# Antibody Fv variants against ribosomal protein uS17

Target, small ribosomal subunit protein uS17 from Syntrophobacter fumaroxidans: MEEQKSGRKTRVGRVLSNKMDKTVVVVVERLIHHPQYHKFIRRQNKFKAHDAQNACRVGDRVIIEESRPISKDKRWVVVQVLDKAVI

Starting Fv, heavy and light variable domains: VH: EVQLVESGGGLVQPGRSLRLSCTASGFTFSKSRMSWVRQAPGKGLEWVAEIDSIEDGFHTEYAESVKGRFTISRDDSKSIVYLQMNSLRTEDTALYYCTRRIIRRVRSSGRYVFLMDVWGKGTTVTVSS VL: DIQMTQSPSSVSASVGDRVTITCRASQSIRNLLNWYQQKPGKAPKLLIYAASSLQSGVPSRFSGSGSGTDFTLTISSLQPEDFASYFCQQGFLSLQTFGGGTKVEME

In silico complex, binder last:
């Protein structure tokens, strides 16, 4: 099966904050197998991502794509909103 | 060779439980998103449930028709995805497919499309008295 | 959720015919629509992704078009192996929805 041919990295995560202009913080959760107890531990990585339209709301599930640095800490762009948050 | 093989289907009475299994081979299972899709006799395709890879926290989603009754899970050490089906109803009667779901970049727009690129042959679940 | 409406539900056609199948989304999905073929007794198989991109190994007689809410699958000259059911599927949101299907039958 052919995988995605682009060399760009993507992550799927949830918008944690949207307080900055054109910037959101996206949290990506993962599970790591604990070697001694055979159980999973949740780990979180946070990414600043560009949201050019200020379209994301807290809780939205999004795809972010790696890009050239837009600023010191911003190397990701929101490319697609997958699920809107339900209040 | 990429392959998905479902098992565990059968004839059960309403209200009973059944567990389906899907064994994967030929690809990196731990990085893959997996789904179950069902097809009632003579009917169309209905997505049932999905489970993300470990990198996405094994996030699960369910169709409204099965929420609270079905549970999807996975064992990456065995390359198996499961569907636990509780409180079965006659309308759950279907051929159940295991699928691999990928996200493919659309070069012309820079957007991503979700699709199912690998399907198993399915396992039949019949719920009748 | 995004509802997918497929038409027609069935079509009778002969080898060599041009067959057109349509799919409508309840809201814009841009061009992020996929088409699957399912032969009798077989699992579905991806034909077209992102409205118009042919999956590897799919014959060029299959083509797709459309964007926004309205999409079309066309078989330019129907072959005996093309008698099957065809399903559209929105690939825009993570929740997956399929059209109701179109059965292409021998006339």
């Amino acid at each position: 099966m052919e995988e995605q041919k682009s060399g760009r990295k993507t992550r799927v995560g949830r918008v944690l904050s949207n307080k900055m202009d054109k910037t959101v913080v996206v949290v990506v959760e993962r599970l790591i197998h604990h070697p001694q107890y055979h159980k999973f531990i949740r780990r979180q990585n946070k990414f600043k991502a560009h949201d050019a339209q200020n379209a994301c709301r807290v809780g939205d599930r999004v795809i972010i794509e790696e890009s050239r640095p837009i600023s010191k800490d911003k190397r990701w762009v929101v490319v697609q909103v997958l699920d809107k948050a339900v209040i | 060779e990429v392959q998905l093989v479902e098992s565990g289907g059968g004839l059960v009475q309403p209200g009973r439980s059944l567990r389906l299994s899907c064994t994967a081979s030929g690809f990196t299972f731990s990085k893959s998103r997996m789904s179950w899709v069902r097809q009632a006799p003579g009917k169309g395709l209905e997505w049932v449930a999905e489970i993300d890879s470990i990198e996405d926290g094994f996030h699960t989603e369910y169709a409204e028709s099965v929420k609270g009754r079905f549970t999807i899970s996975r064992d990456d050490s065995k390359s198996i995805v499961y569907l636990q089906m509780n409180s079965l109803r006659t309308e759950d009667t279907a051929l159940y497919y295991c699928t691999r779901r990928i996200i493919r970049r659309v070069r012309s727009s820079g957007r991503y499309v979700f699709l199912m690129d690998v399907w198993g042959k399915g396992t039949t679940v019949t719920v009748s008295s | 959720d995004i509802q997918m409406t497929q038409s027609p539900s069935s079509v009778s056609a002969s080898v060599g015919d041009r067959v057109t199948i349509t799919c409508r989304a309840s809201q814009s999905i841009r061009n992020l629509l996929n088409w699957y073929q399912q032969k009798p007794g077989k699992a579905p198989k991806l034909l077209i992704y992102a409205a118009s991109s042919l999956q590897s190994g799919v014959p060029s007689r299959f083509s797709g078009s459309g964007s926004g809410t309205d999409f079309t699958l066309t078989i330019s000259s129907l072959q005996p192996e093309d008698f099957a059911s065809y399903f559209c599927q929105q690939g825009f949101l993570s929740l997956q929805t399929f059209g109701g299907g179109t059965k292409v039958e021998m006339e």

The site lay mainly on the target's strands, where hydrophobic V12, L31, F40, I63, V79 and L82 were interspersed with charged R14, E29, R61, E65 and D83. Numbering is sequential along each chain, with no antibody scheme applied. All structures and binding outcomes were computed, and none was checked by experiment. Each trial was made on, and compared with, the best design so far, called the template.

## Trial 1: heavy I103→F / light F92→N

The starting Fv could not be placed reliably on the target, so the original contacts of these CDR-H3 and CDR-L3 residues were unknown. Given both changes, the binder was predicted to bind better, and it became the template. Heavy F103 rested on target V12 and I63, while light N92 grazed target Q80 and L82. The ring may have anchored the loop on a hydrophobic patch, though neither change was tested alone.

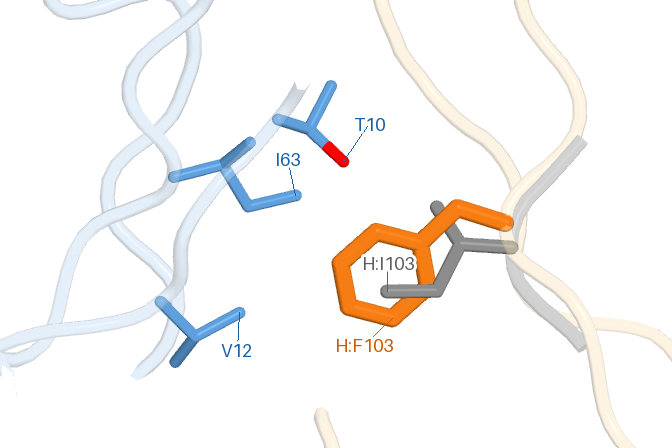
Heavy I103→F beside target T10, V12 and I63, with the old side chain gray, the new one orange and target residues blue. The close-ups each come from a single predicted structure, whose polar contacts are dashed; the text goes by what most predictions agree on, which may be fewer bonds.

## Trial 2: heavy F114→L

Heavy F114 in CDR-H3 lay against target L82. Following this change, the binder was expected to bind far more tightly, and leucine was carried forward. It kept the contact with target L82, which heavy F103 now reached too. The smaller side chain probably let both settle around that residue.

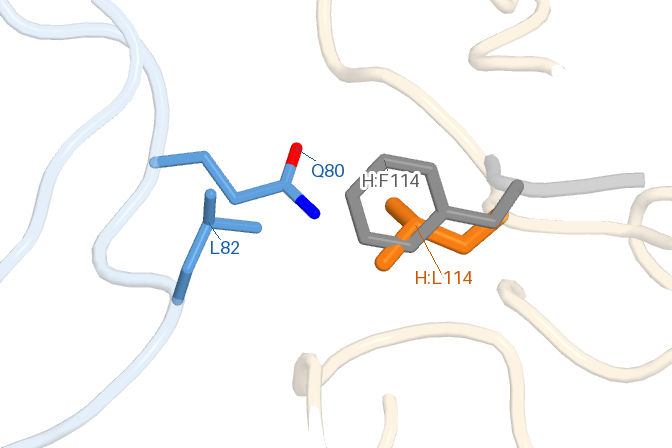
Heavy F114→L with target Q80 and L82.

## Trial 3: heavy G57→D / H59→D

In CDR-H2, heavy G57 shared a backbone hydrogen bond with target E29, and heavy H59 leaned on target R61. Predicted affinity for the variant fell sharply. Heavy D59 formed salt bridges with target R14 and R61, but heavy D57 sat against target L31 and the like-charged E29. Heavy I54 lost its backbone bond to target L31, and heavy F58 its packing there. Repulsion may have displaced the loop, although either change could have contributed.

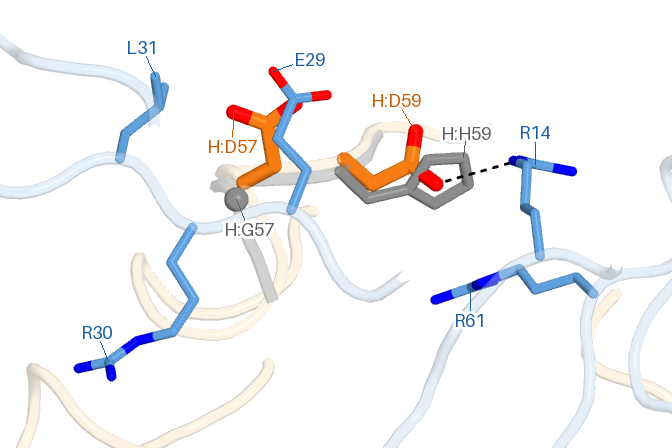
Heavy G57→D / H59→D with target R14, E29, R30, L31 and R61.

## Trial 4: heavy I54→P

Heavy I54 in CDR-H2 touched target L31 and F40 and made a backbone hydrogen bond with the former. With proline, the binder was predicted to bind about as well, and the template stood. All these contacts survived, suggesting that a compact nonpolar ring could do the same job.

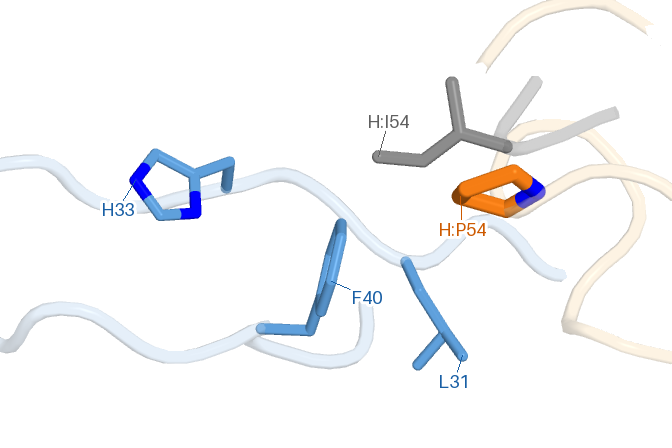
Heavy I54→P with target L31, H33 and F40.

## Trial 5: heavy F58→L

Heavy F58 in CDR-H2 rested against target L31. After the change, modelled binding was about as tight as the template's, and leucine was not kept. It touched the same target residue, so an aromatic ring appeared unnecessary.

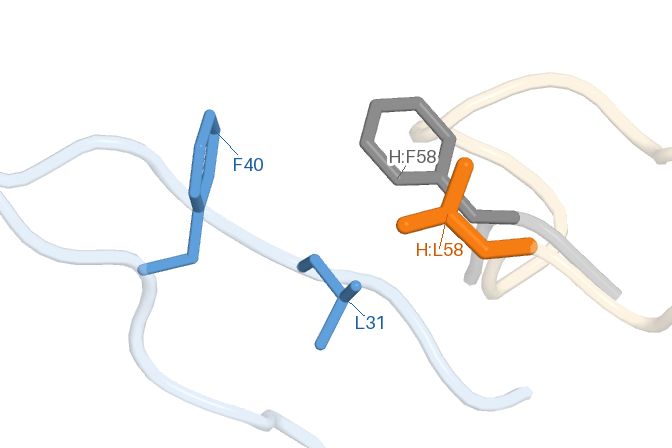
Heavy F58→L with target L31 and F40.

## Trial 6: heavy I54→V / light N92→F

Heavy I54 contacted target L31 and F40, while the backbone of light N92 now bonded to target Q80. Predicted affinity stayed about level, leaving the template in place. Both replacements preserved those contacts. Since this restored the starting light residue, it hinted that heavy F103 had mattered more in the first trial.

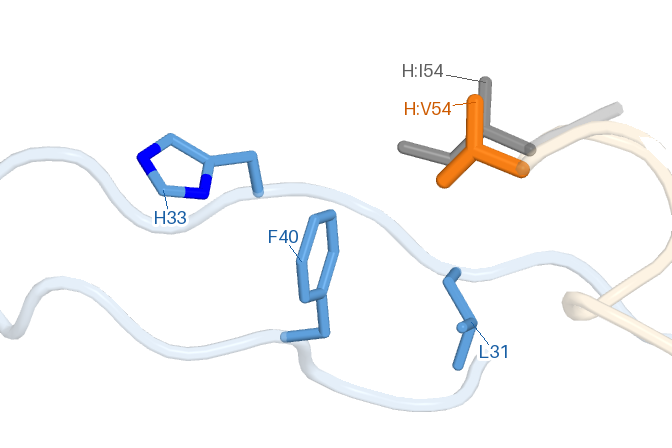
Heavy I54→V with target L31, H33 and F40.

## Trial 7: heavy S32→I

Heavy S32 in CDR-H1 had no consistent contact with the target. Given isoleucine, the binder was expected to bind much as before, and serine stayed. Isoleucine found no steady partner either, which probably explained the indifference.

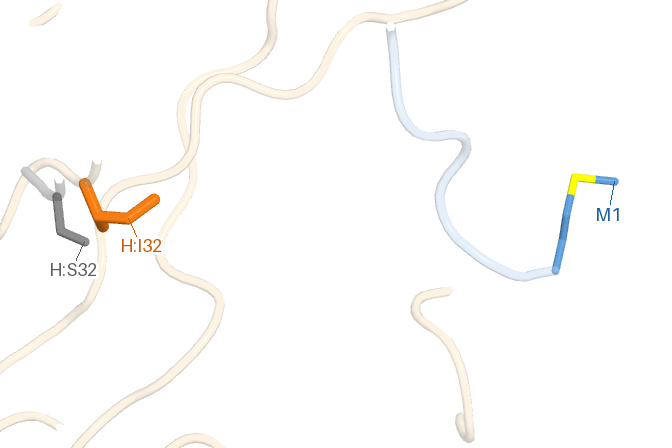
Heavy S32→I with target M1.

## Trial 8: heavy G57→A

Heavy G57 met target E29 backbone to backbone. Following the change, the binder was predicted to bind more tightly, and it became the template. That hydrogen bond was no longer evident, but alanine nestled against target E29, R30 and L31. Its methyl group plausibly added packing without the charge that aspartate had brought.

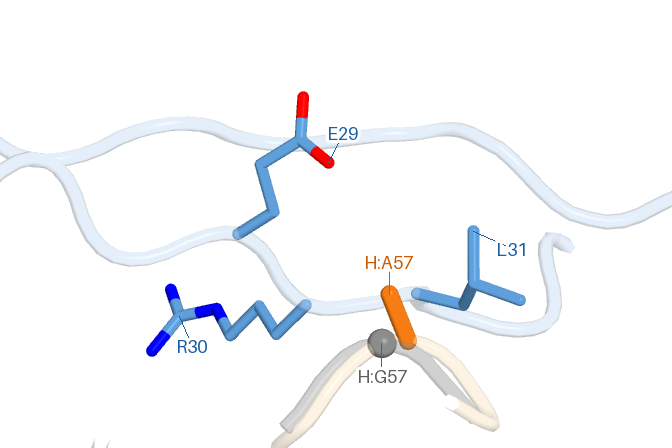
Heavy G57→A with target E29, R30 and L31.

## Trial 9: heavy D52→Y

Heavy D52 in CDR-H2 formed a salt bridge with target R61. Predicted affinity barely moved, and the change was not adopted. Tyrosine hydrogen-bonded to that arginine and touched target V12, but contacts elsewhere disappeared, including the backbone bond from heavy I54 to target L31. Gains and losses may have cancelled.

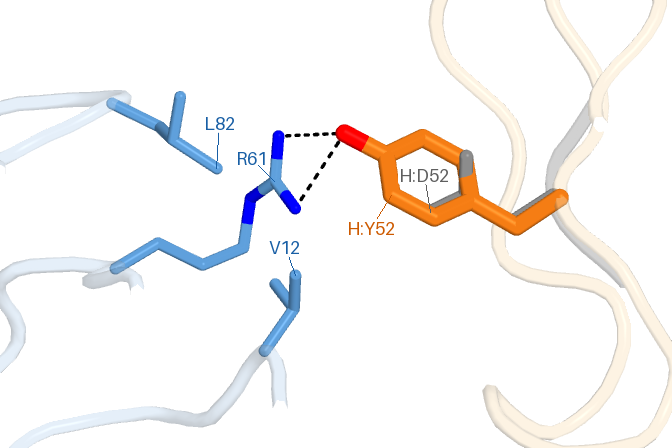
Heavy D52→Y with target V12, R61 and L82.

## Trial 10: heavy H59→E / light L32→T

Heavy H59 lay against target R61, and light L32 in CDR-L1 brushed target Q80. With both changes, the binder was predicted to bind far worse. Heavy E59 formed a salt bridge with target R14, light T32 had no lasting contact, and light S94 lost its hydrogen bonds to target R61 and L82. An acid at heavy 59 had now twice accompanied a large drop, making it suspect, though it was never tested alone.

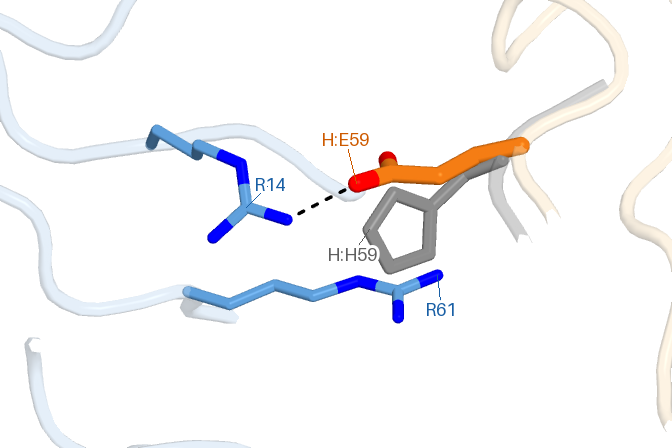
Heavy H59→E with target R14 and R61.

## Trial 11: heavy R111→T

Heavy R111 in CDR-H3 hydrogen-bonded to the backbone of target V79. After the change, the binder was expected to bind less tightly. Threonine only skimmed target V79 and Q80, and was probably too short to supply the bond.

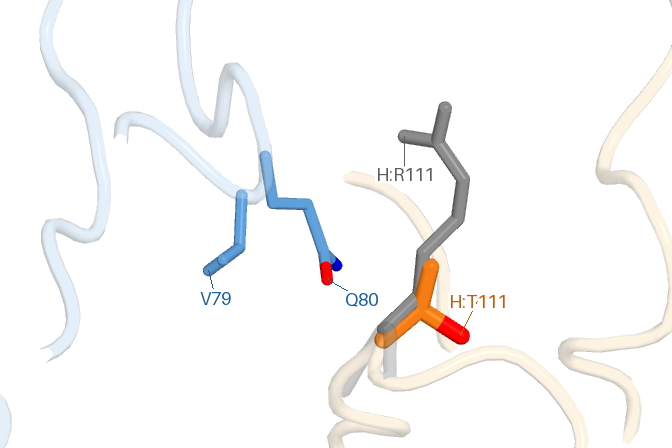
Heavy R111→T with target V79 and Q80.

## Trial 12: heavy D56→Y

Heavy D56 in CDR-H2 made glancing contact with target V12 and E29. Predicted affinity remained about the same, so aspartate stayed. Tyrosine reached target M1, R11, V12 and V28 and bonded to the V12 backbone. Losses elsewhere, including the salt bridge between heavy D52 and target R61, may have offset this.

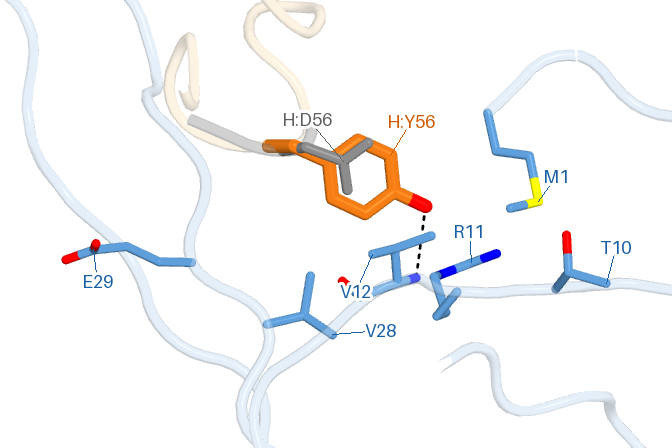
Heavy D56→Y with target M1, T10, R11, V12, V28 and E29.

## Trial 13: light S94→V

Light S94 in CDR-L3 hydrogen-bonded to target R61 and paired backbones with target L82. Given valine, the binder was predicted to bind about equally well, and the template was unchanged. The backbone bond persisted, and packing against target L82 and D83 perhaps made up for the lost arginine contact.

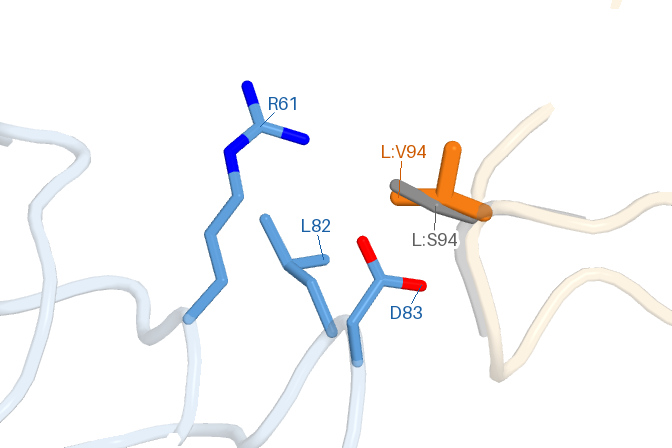
Light S94→V with target R61, L82 and D83.

## Trial 14: light N92→V

Light N92 held target Q80 through a backbone hydrogen bond. Following the change, computed binding roughly matched the template's, and asparagine was retained. Valine made the same bond, as phenylalanine had, so the side chain seemed to matter little.

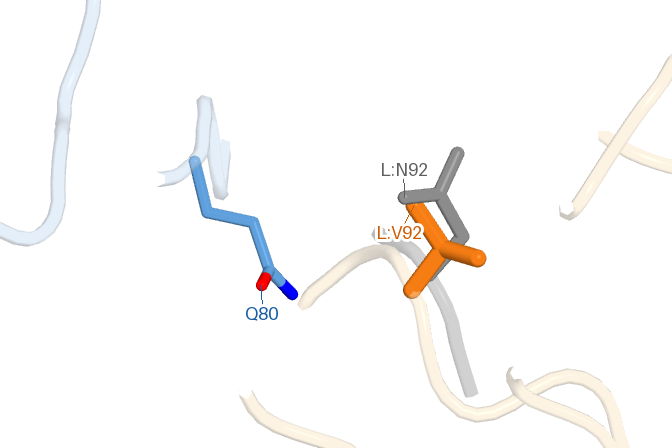
Light N92→V with target Q80.

## Trial 15: heavy R105→D

Heavy R105 in CDR-H3 formed a salt bridge with target E65 and lay against target R8 despite their like charges. Predicted affinity went down. Aspartate touched target K5 instead, and heavy Y112 stopped packing against target E65. Losing the charge pair likely cost more than relieving the repulsion gained.

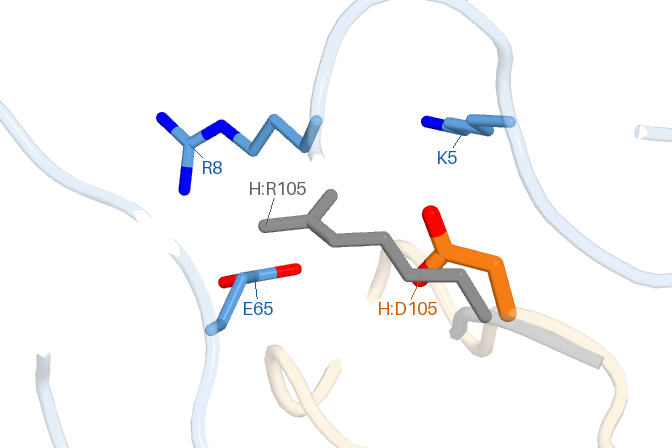
Heavy R105→D with target K5, R8 and E65.

## Trial 16: heavy Y112→S

Heavy Y112 in CDR-H3 spanned target T10, I63, E65 and V79, and hydrogen-bonded to target E65 and, through its backbone, Q80. With serine, the binder was predicted to bind far worse. Both bonds remained, but the packing vanished and CDR-H2 lost contacts with target L31 and F40. The ring's bulk therefore seemed to steady the whole pose.

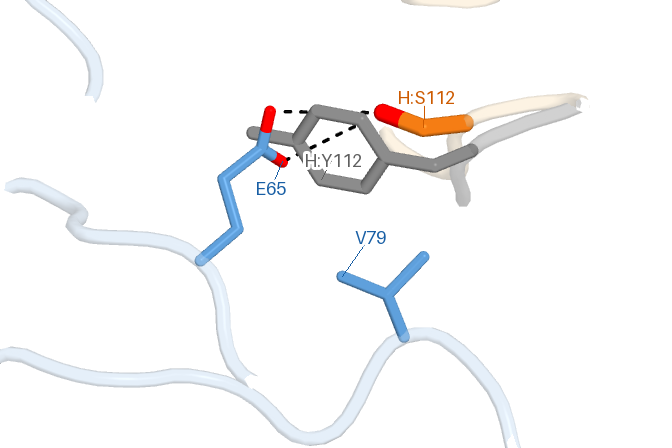
Heavy Y112→S with target E65 and V79, the old binder superimposed on the new pose.

## The best design and what the predictions favored

The best design, from trial 8, carried heavy G57→A / I103→F / F114→L and light F92→N. Its predicted binding was far better than the start's, with moderate confidence in the modelled interface.

Final sequences: VH: EVQLVESGGGLVQPGRSLRLSCTASGFTFSKSRMSWVRQAPGKGLEWVAEIDSIEDAFHTEYAESVKGRFTISRDDSKSIVYLQMNSLRTEDTALYYCTRRIFRRVRSSGRYVLLMDVWGKGTTVTVSS VL: DIQMTQSPSSVSASVGDRVTITCRASQSIRNLLNWYQQKPGKAPKLLIYAASSLQSGVPSRFSGSGSGTDFTLTISSLQPEDFASYFCQQGNLSLQTFGGGTKVEME

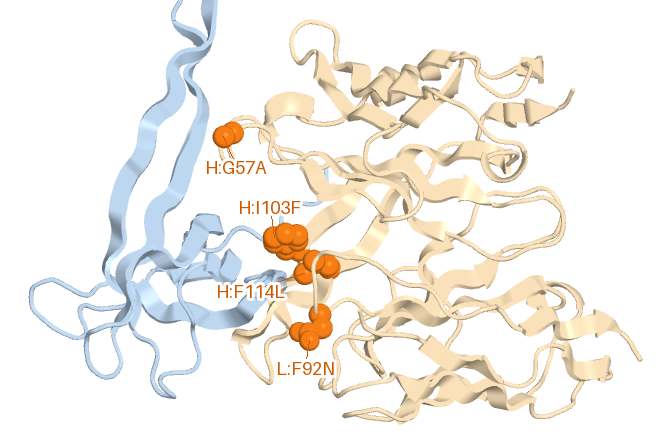
The whole final complex, with the target pale blue, the binder pale orange and side chains that differ from the start as orange spheres.

The predictions favored a CDR-H3 that covered target I63, V79 and L82, with tyrosine at heavy 112, leucine rather than phenylalanine at heavy 114, and probably phenylalanine at heavy 103. Arginine suited heavy 105 and 111, reaching target E65 and the V79 backbone respectively.

In CDR-H2, they favored alanine at heavy 57 and accepted each nonpolar side chain tried at heavy 54 and 58, against target L31 and F40. Light 92 and 94 bonded through their backbones and tolerated substitution. Extra tyrosines at heavy 52 or 56 brought no net predicted gain.

The predictions argued against shrinking heavy 111 or 112 and against reversing the charge at heavy 105. Less certainly, because those changes came in pairs, they also disfavored acids at heavy 57 and 59, even where new salt bridges formed.